A binder for this site on a bacterial lysozyme has to cope with a largely helical surface where acidic and basic side chains sit side by side, interrupted by a few nonpolar ones. A charge placed to attract one residue can easily repel its neighbour. All structures and effects described here came from structure prediction rather than measurement.

Target sequence: MDSLNREVLRAELKRDEGWVLKRTYRCTENKLSAGCGRNLDDVGLSPAELDLFGVTLAYVRRNGLTAAQAEVCLDNDIDRSIADLDRRLPWWRQLDPVRQRVLVNMCFNMGIGNSSKGLLSFRNTLQLIRDGNYQSAARNMLVSKWARQVGKRADRLAELMRLGPRKL

Starting nanobody: QVQLQESGGGLVQPGGSLRLSCAASGFTVSDYRMSWVRQAPGEGREWVSSISGEDGRAYYADSVKGRFTIARDNVKNTLYLLMDSLKSDDTAVYYCARFDPRTYKISWGQGTQVTVSS

The two are predicted to dock like this:
């Protein structure tokens, strides 16, 4: 059973979310952000992250993250997405590594959510993925409000869902 | 219950080497992001290095890059920090840390003292 390729995932997320060091920026939803899409307004840094880095949230809001701090935060956010998928969509581990990466990317972007928000609100799409109906799942991904909001990101993730490990 | 026990610290001359160990119990080290953090007297904490749980990718603070290596032994369930070319600025208490992504909590060891002095 092949493992999720975290190196490819990190590269994809840096491209999709941005990679901004030693300053902050406003994302498309006007939230103060740092590193690789870390939302400082709604999420901040956890007490553990602040403790680990030896900084305050106020300092980070003014100065952003160093490269090392941003890499750690990216890994923490990936680990959280994976933990959420394990808890709520445990069948995701049965997918090939490419489609696993698609689900982690989507969860990273929108959160695991519930029946009305986030990844879990994609009920029909998730059922199609679980059933192996990847062409239909990819089409459903593209007709979503999320796809309109994230544009090219949705196009690429849908293509990965459709093709899977082809062109490994 | 989660426990982390550091060892391997000591007094060493500039240019010398040490290997720190962090014996873990209550969890499997390869399942979590593990880190080394140090604190010099009168200073705040300084992150040193981390290793990713699943793929073992290592990260280093600029101050130690090229001199320190983080590693783990999954058979012994132990995290290591291999320190080479030690400088006086490396003098600190070194802590092992485990990050839990489900709770966003960090578990700390008790620390091991490293002193670099001529």
């Amino acid at each position: 059973m092949d493992s999720l390729n975290r190196e490819v995932l990190r590269a994809e997320l840096k491209r999709d979310e941005g990679w901004v060091l030693k300053r902050t920026y406003r994302c498309t939803e006007n939230k103060l952000s740092a590193g690789c899409g870390r939302n400082l307004d709604d999420v901040g840094l956890s007490p553990a992250e602040l403790d680990l880095f030896g900084v305050t949230l106020a300092y980070v809001r003014r100065n952003g993250l160093t490269a090392a701090q941003a890499e750690v935060c990216l890994d923490n956010d990936i680990d959280r997405s994976i933990a959420d998928l394990d808890r709520r969509l445990p069948w995701w581990r049965q997918l090939d590594p490419v489609r696993q990466r698609v689900l982690v990317n989507m969860c990273f972007n929108m959160g695991i959510g519930n029946s009305s928000k986030g990844l879990l609100s994609f009920r029909n799409t998730l059922q199609l993925i679980r059933d192996g109906n990847y062409q239909s799942a990819a089409r459903n991904m593209l007709v979503s409000k999320w796809a309109r909001q994230v544009g090219k990101r949705a196009d690429r993730l849908a293509e990965l869902m459709r093709l899977g490990p082809r062109k490994l | 219950q989660v426990q982390l026990q550091e060892s391997g610290g000591g007094l060493v001359q500039p240019g010398g080497s040490l290997r720190l160990s962090c014996a873990a119990s209550g969890f499997t080290v390869s399942d979590y992001r593990m880190s080394w953090v140090r604190q010099a007297p009168g200073e705040g904490r300084e992150w040193v290095s981390s290793i990713s749980g699943e793929d073992g990718r290592a990260y280093y603070a600029d101050s130690v890059k090229g001199r320190f290596t983080i590693a783990r032994d999954n058979v012994k369930n132990t995290l290591y920090l291999l320190m080479d070319s030690l400088k006086s600025d490396d003098t600190a208490v070194y802590y092992c840390a485990r990050f839990d992504p489900r709770t966003y909590k960090i578990s700390w060891g008790q620390g091991t003292q490293v002193t670099v002095s001529s």

Residues are numbered sequentially along each chain, not by an antibody scheme. At the start, the binder's CDR2 loop faced target R6, E7 and R10, its CDR3 lay across target A48, N76 and R80, and its framework met target D51 and L52. Each mutant was made from the running best and compared with it.

## Mutant 1: R33Y+P101E+I106V

The prediction placed R33Y+P101E+I106V far below the starting design. In CDR1, R33 had touched target V72 and hydrogen-bonded to target N76. In CDR3, P101 had rested on target D79, and I106 on target A48 and L52. The mutant could not be placed reliably. A glutamate near target D79 may have been repelled, but no single edit could be blamed.

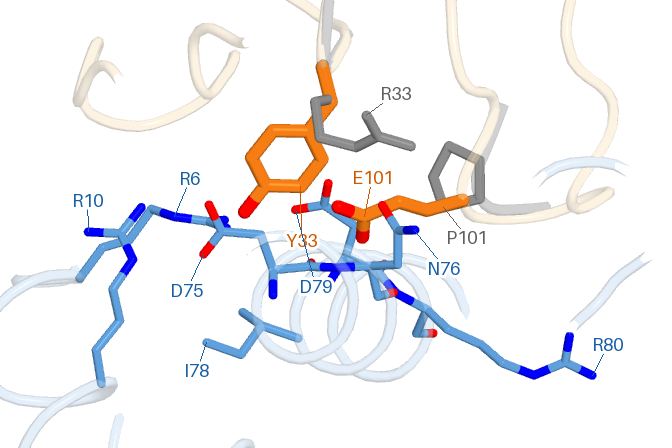
R33Y and P101E are laid onto the earlier pose near target D75, N76 and D79, with old side chains gray, new ones orange and target residues blue. Throughout, dashed lines are the polar contacts of just the one model drawn; only those that persist from model to model count as bonds in the text.

## Mutant 2: R57K+Y104F

What R57K+Y104F did, basically, was boost predicted binding greatly, making this the running best. In CDR2, K57 kept the arginine's salt bridge to target E7. Without its hydroxyl, binder residue 104 gave up a hydrogen bond to target D77, but the ring stayed against target S46 and R80 and added E49 and N76. Fuller ring packing may have outweighed the lost bond, though the two edits were not separated here.

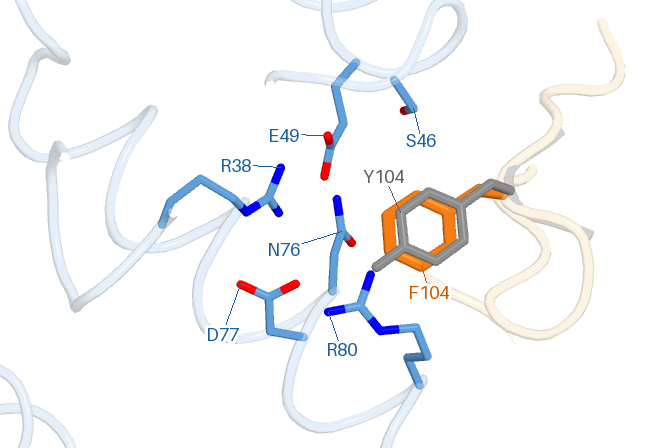
Y104F is shown among target S46, E49, N76, D77 and R80.

## Mutant 3: F104I

According to the structural model, F104I decreased binding sharply. The phenylalanine had nestled among target S46, E49, N76 and R80, and with isoleucine no convincing arrangement emerged. Both are hydrophobic, so the position probably needed the reach and flat face of a ring.

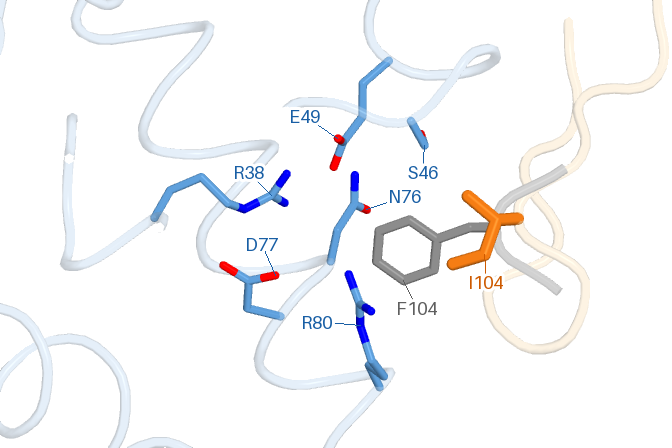
F104I is shown with target S46, E49, N76 and R80.

## Mutant 4: S35D+Y59F+I106L

Predicted affinity following S35D+Y59F+I106L fell far below that of the running best. Binder S35 had grazed target L52, Y59 in CDR2 had hydrogen-bonded to target R10 and D75, and I106 had lain against target A48 and L52. The new complex was too uncertain to read. A charge beside a leucine and the missing tyrosine hydroxyl were both plausible costs.

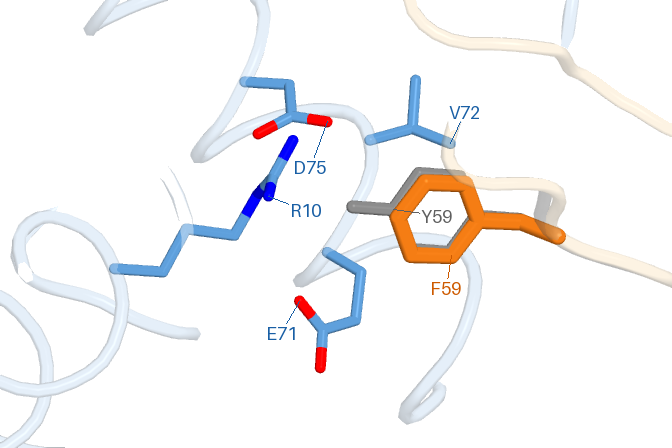
Y59F is laid onto the earlier pose beside target R10, E71, V72 and D75.

## Mutant 5: S52D

The model's guess was that S52D weakened binding greatly. This CDR2 serine had only brushed target R6, R10 and D75. Aspartate formed salt bridges with both arginines but also sat close to target D75 and D79, while binder E54 came near target D79 too. Crowding acids together probably cost more than the new bridges returned.

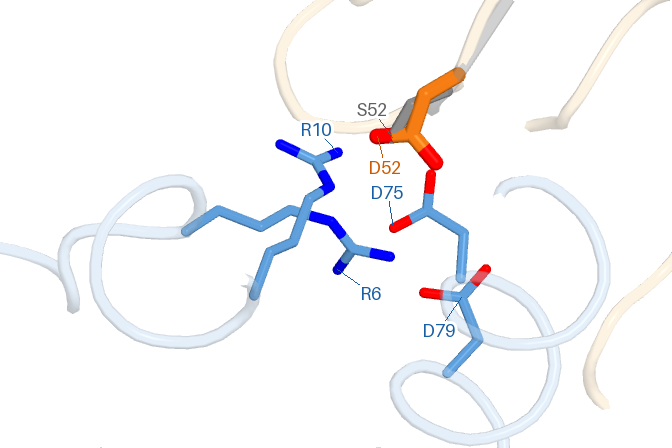
S52D is shown with target R6, R10, D75 and D79.

## Mutant 6: F99W

Modelling put F99W far below the running best. At this CDR3 position, tryptophan touched target A48 and N76 just as phenylalanine had. Elsewhere, binder Y59 lost its packing against target D75, and CDR2 lost salt bridges to target R6 and R93. The larger ring may have nudged the binder out of its fit.

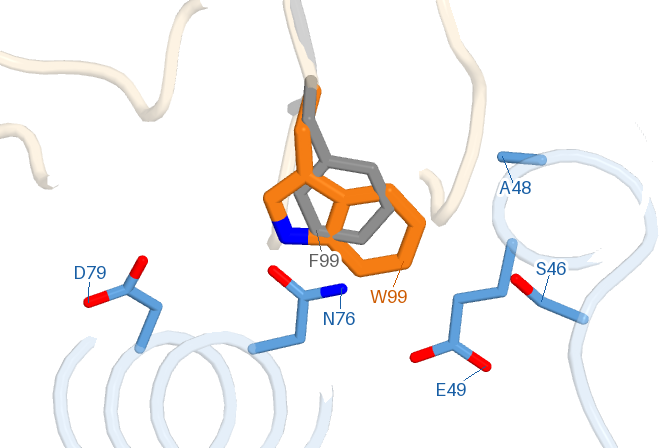
F99W is shown near target A48, E49 and N76.

## Mutant 7: K57W+F104D

In essence, K57W+F104D reduced predicted binding. Binder W57 still lay against target E7 and R10 but could not keep the salt bridge to E7. Binder D104 traded all the ring's packing for a hydrogen bond to target S46. Either loss could have mattered.

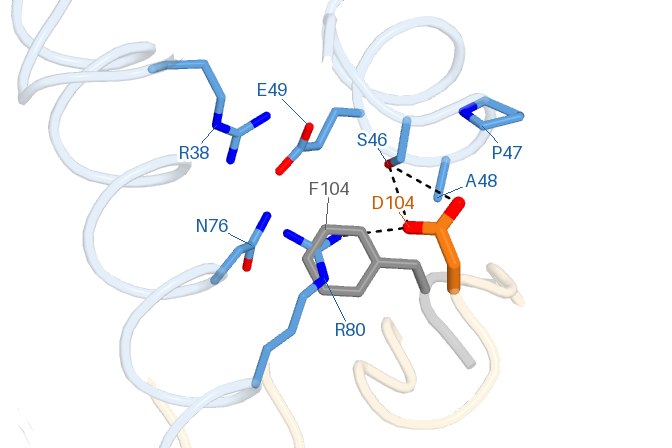
F104D is shown among target S46, E49, N76 and R80.

## Mutant 8: R33L

According to the model, R33L increased binding greatly, and it joined the running best. Leucine kept the contact with target V72 and dropped the hydrogen bond to target N76. Binder E54 and D55 also lost salt bridges, so the contacts did not explain the gain. Perhaps a compact, neutral side chain was cheaper to take out of water than arginine.

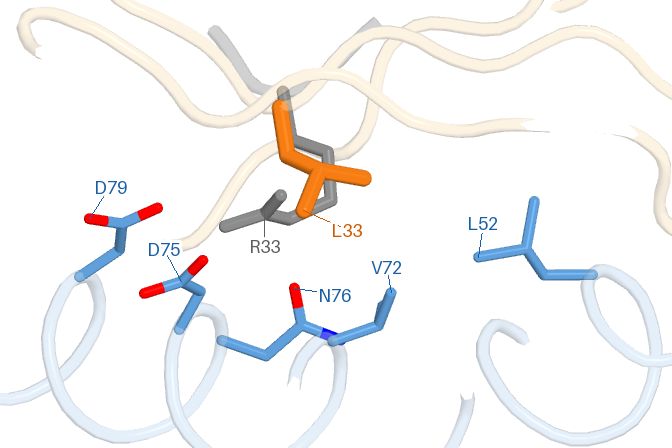
R33L is shown with target L52, V72 and N76.

## Mutant 9: L33K+Y59T+F99W

Computed affinity dropped steeply after L33K+Y59T+F99W, and no dependable pose was found. Binder L33 had touched target V72, Y59 had spanned target E71, V72 and D75, and F99 had met target A48 and N76. F99W had already done badly alone, so the cost of restoring a charge or removing the tyrosine ring remained unknown.

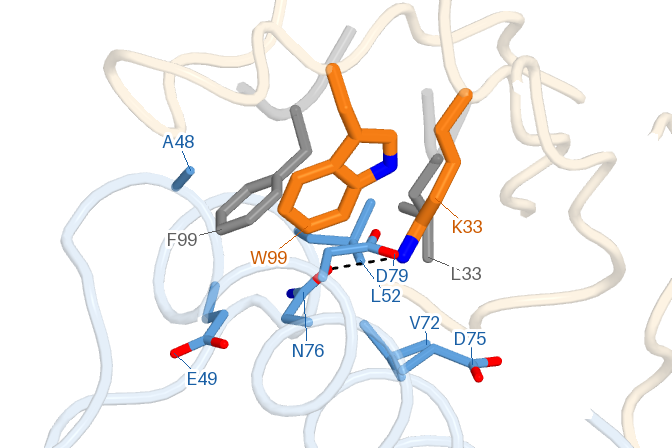
F99W and L33K are shown near target A48, V72 and N76.

## Mutant 10: S30G+G53A+I106F

The computed expectation was that S30G+G53A+I106F strengthened binding, and all three edits were carried forward. Binder residue 30 made no lasting contact before or after. In CDR2, A53 gained a backbone hydrogen bond to target R6, and binder E54 and D55 regained salt bridges to that arginine. Binder F106 covered target A48 and L52 as isoleucine had. Framework V37 gained contact with target L52, while binder L33 left target V72 and F99 left target A48. Alanine may have steadied its loop, or the ring may have filled the nonpolar patch better, but neither was tested alone.

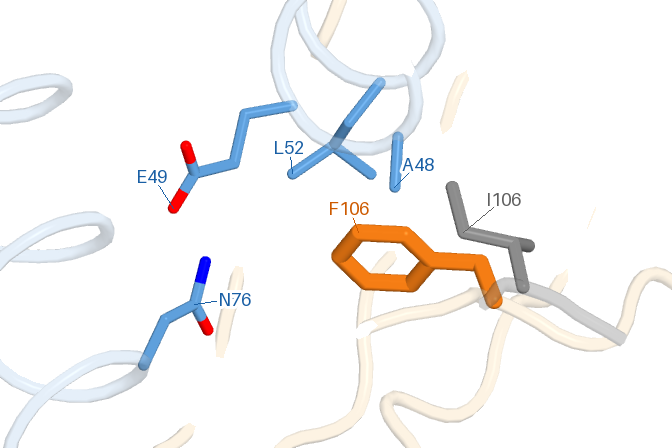
I106F is shown beside target A48, E49 and L52.

## Mutant 11: F99R+K105R+F106I

The prediction ranked F99R+K105R+F106I far below the running best. Within CDR3, R99 still reached target N76, R105 lost the lysine's glancing touch on target A48, and I106 held target A48 but not L52. Binder V37 also let go of target L52, and A53 lost its bond to target R6. Uncovering the leucine may have contributed, as may the new charge at binder position 99.

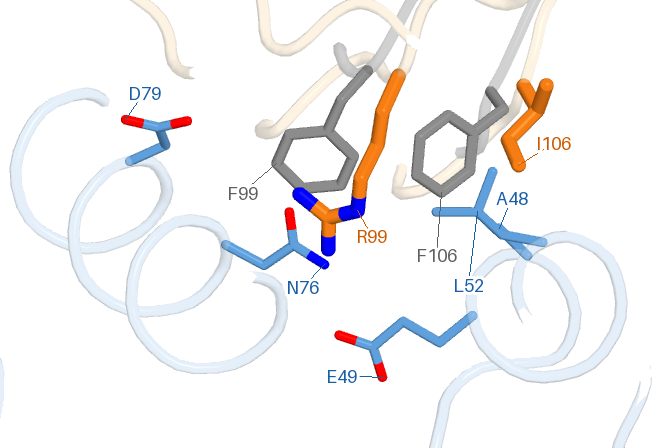
F106I and F99R are shown with target A48, L52 and N76.

## Mutant 12: D55E

Basically, D55E left predicted binding about as it was, and it was not kept. Glutamate reproduced the aspartate's salt bridges to target R6 and R10, along with its closeness to target E7, although binder A53 lost its backbone bond. The position apparently tolerated either length of acid.

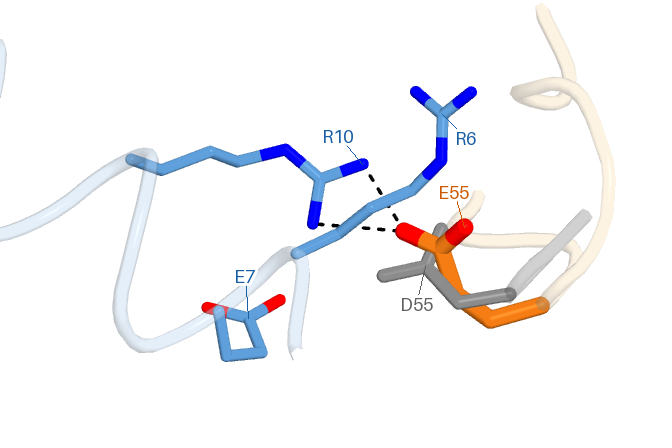
D55E is shown with target R6, E7 and R10.

## Mutant 13: P101Q+F104Q

In the structural model, P101Q+F104Q decreased binding heavily. Proline had rested on target D79 and A83, and glutamine kept only D79. Binder Q104 merely skimmed target S46, A48 and R80, where the ring had packed closely. That fitted a need for an aromatic side chain, though losing proline could also have hurt.

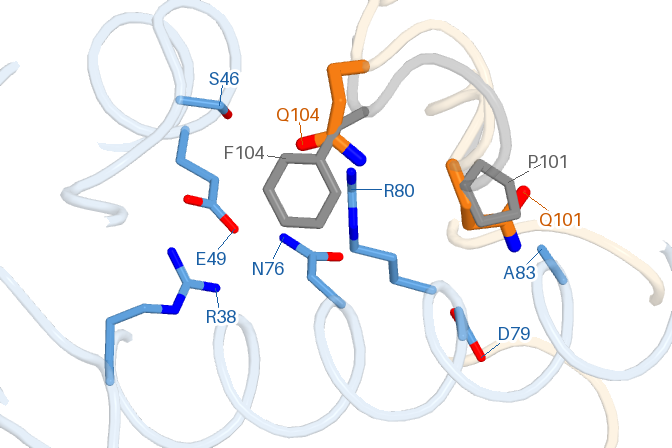
F104Q and P101Q are shown near target S46, D79, R80 and A83.

## Mutant 14: K57R

Predicted affinity was roughly maintained after K57R, so lysine stayed. Arginine kept the salt bridge to target E7 and added one to target E71, while remaining near the positive target R10 and K14. The extra bridge brought no evident benefit. This reversal also suggested that Y104F had driven the gain in mutant 2, although the background had since changed.

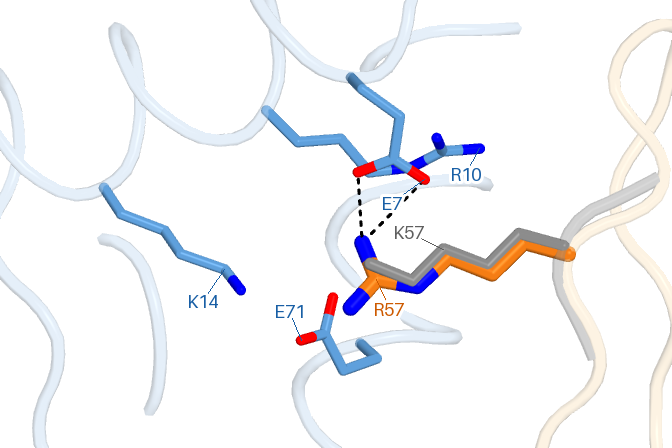
K57R is shown among target E7, R10, K14 and E71.

## Mutant 15: P101N

The model's estimate was that P101N weakened binding greatly. Asparagine stayed on target D79 but exchanged target A83 for N76. Distant contacts went too: binder V37 with target L52, W47 with target F53, and A53 with target R6. Proline's rigid backbone may have held CDR3 in a shape that seated the whole binder.

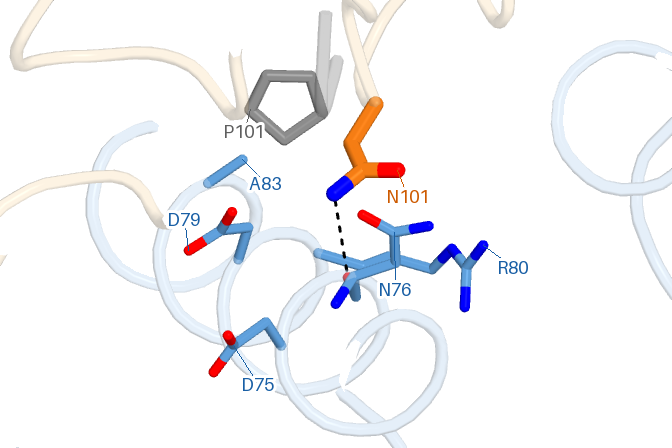
P101N is shown with target N76, D79 and A83.

## What this target wants

The overall best was mutant 10, which carried S30G+R33L+G53A+R57K+Y104F+I106F. It was predicted to bind far better than the start, with a confidently modelled interface.

Final sequence: QVQLQESGGGLVQPGGSLRLSCAASGFTVGDYLMSWVRQAPGEGREWVSSISAEDGKAYYADSVKGRFTIARDNVKNTLYLLMDSLKSDDTAVYYCARFDPRTFKFSWGQGTQVTVSS

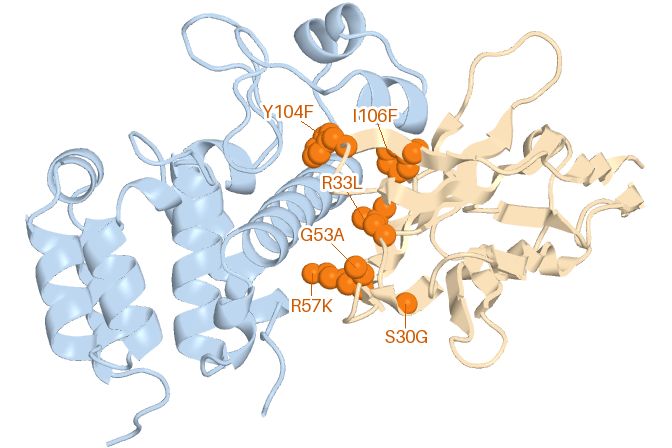
The final complex is shown with the target pale blue, the binder pale orange and the side chains that differ from the start as orange spheres.

The predictions favored a CDR3 built from rings: F104 among target S46, E49, N76 and R80, F99 on target N76, and P101 on target D79 and A83. Binder F106 joined framework V37, W47 and W108 around target L52, and leucine was preferred to arginine at binder position 33.

CDR2 supplied most of the polar contacts. Binder S52 and Y59 hydrogen-bonded to target R10, either acid at position 55 paired with target R6 and R10, and lysine or arginine at position 57 paired with target E7.

On the binder, the predictions argued against aspartate at 52, tryptophan at 99, replacing the proline at 101 and non-aromatic side chains at 104. On this mixed-charge surface, they appeared to favor well-fitted packing over additional salt bridges.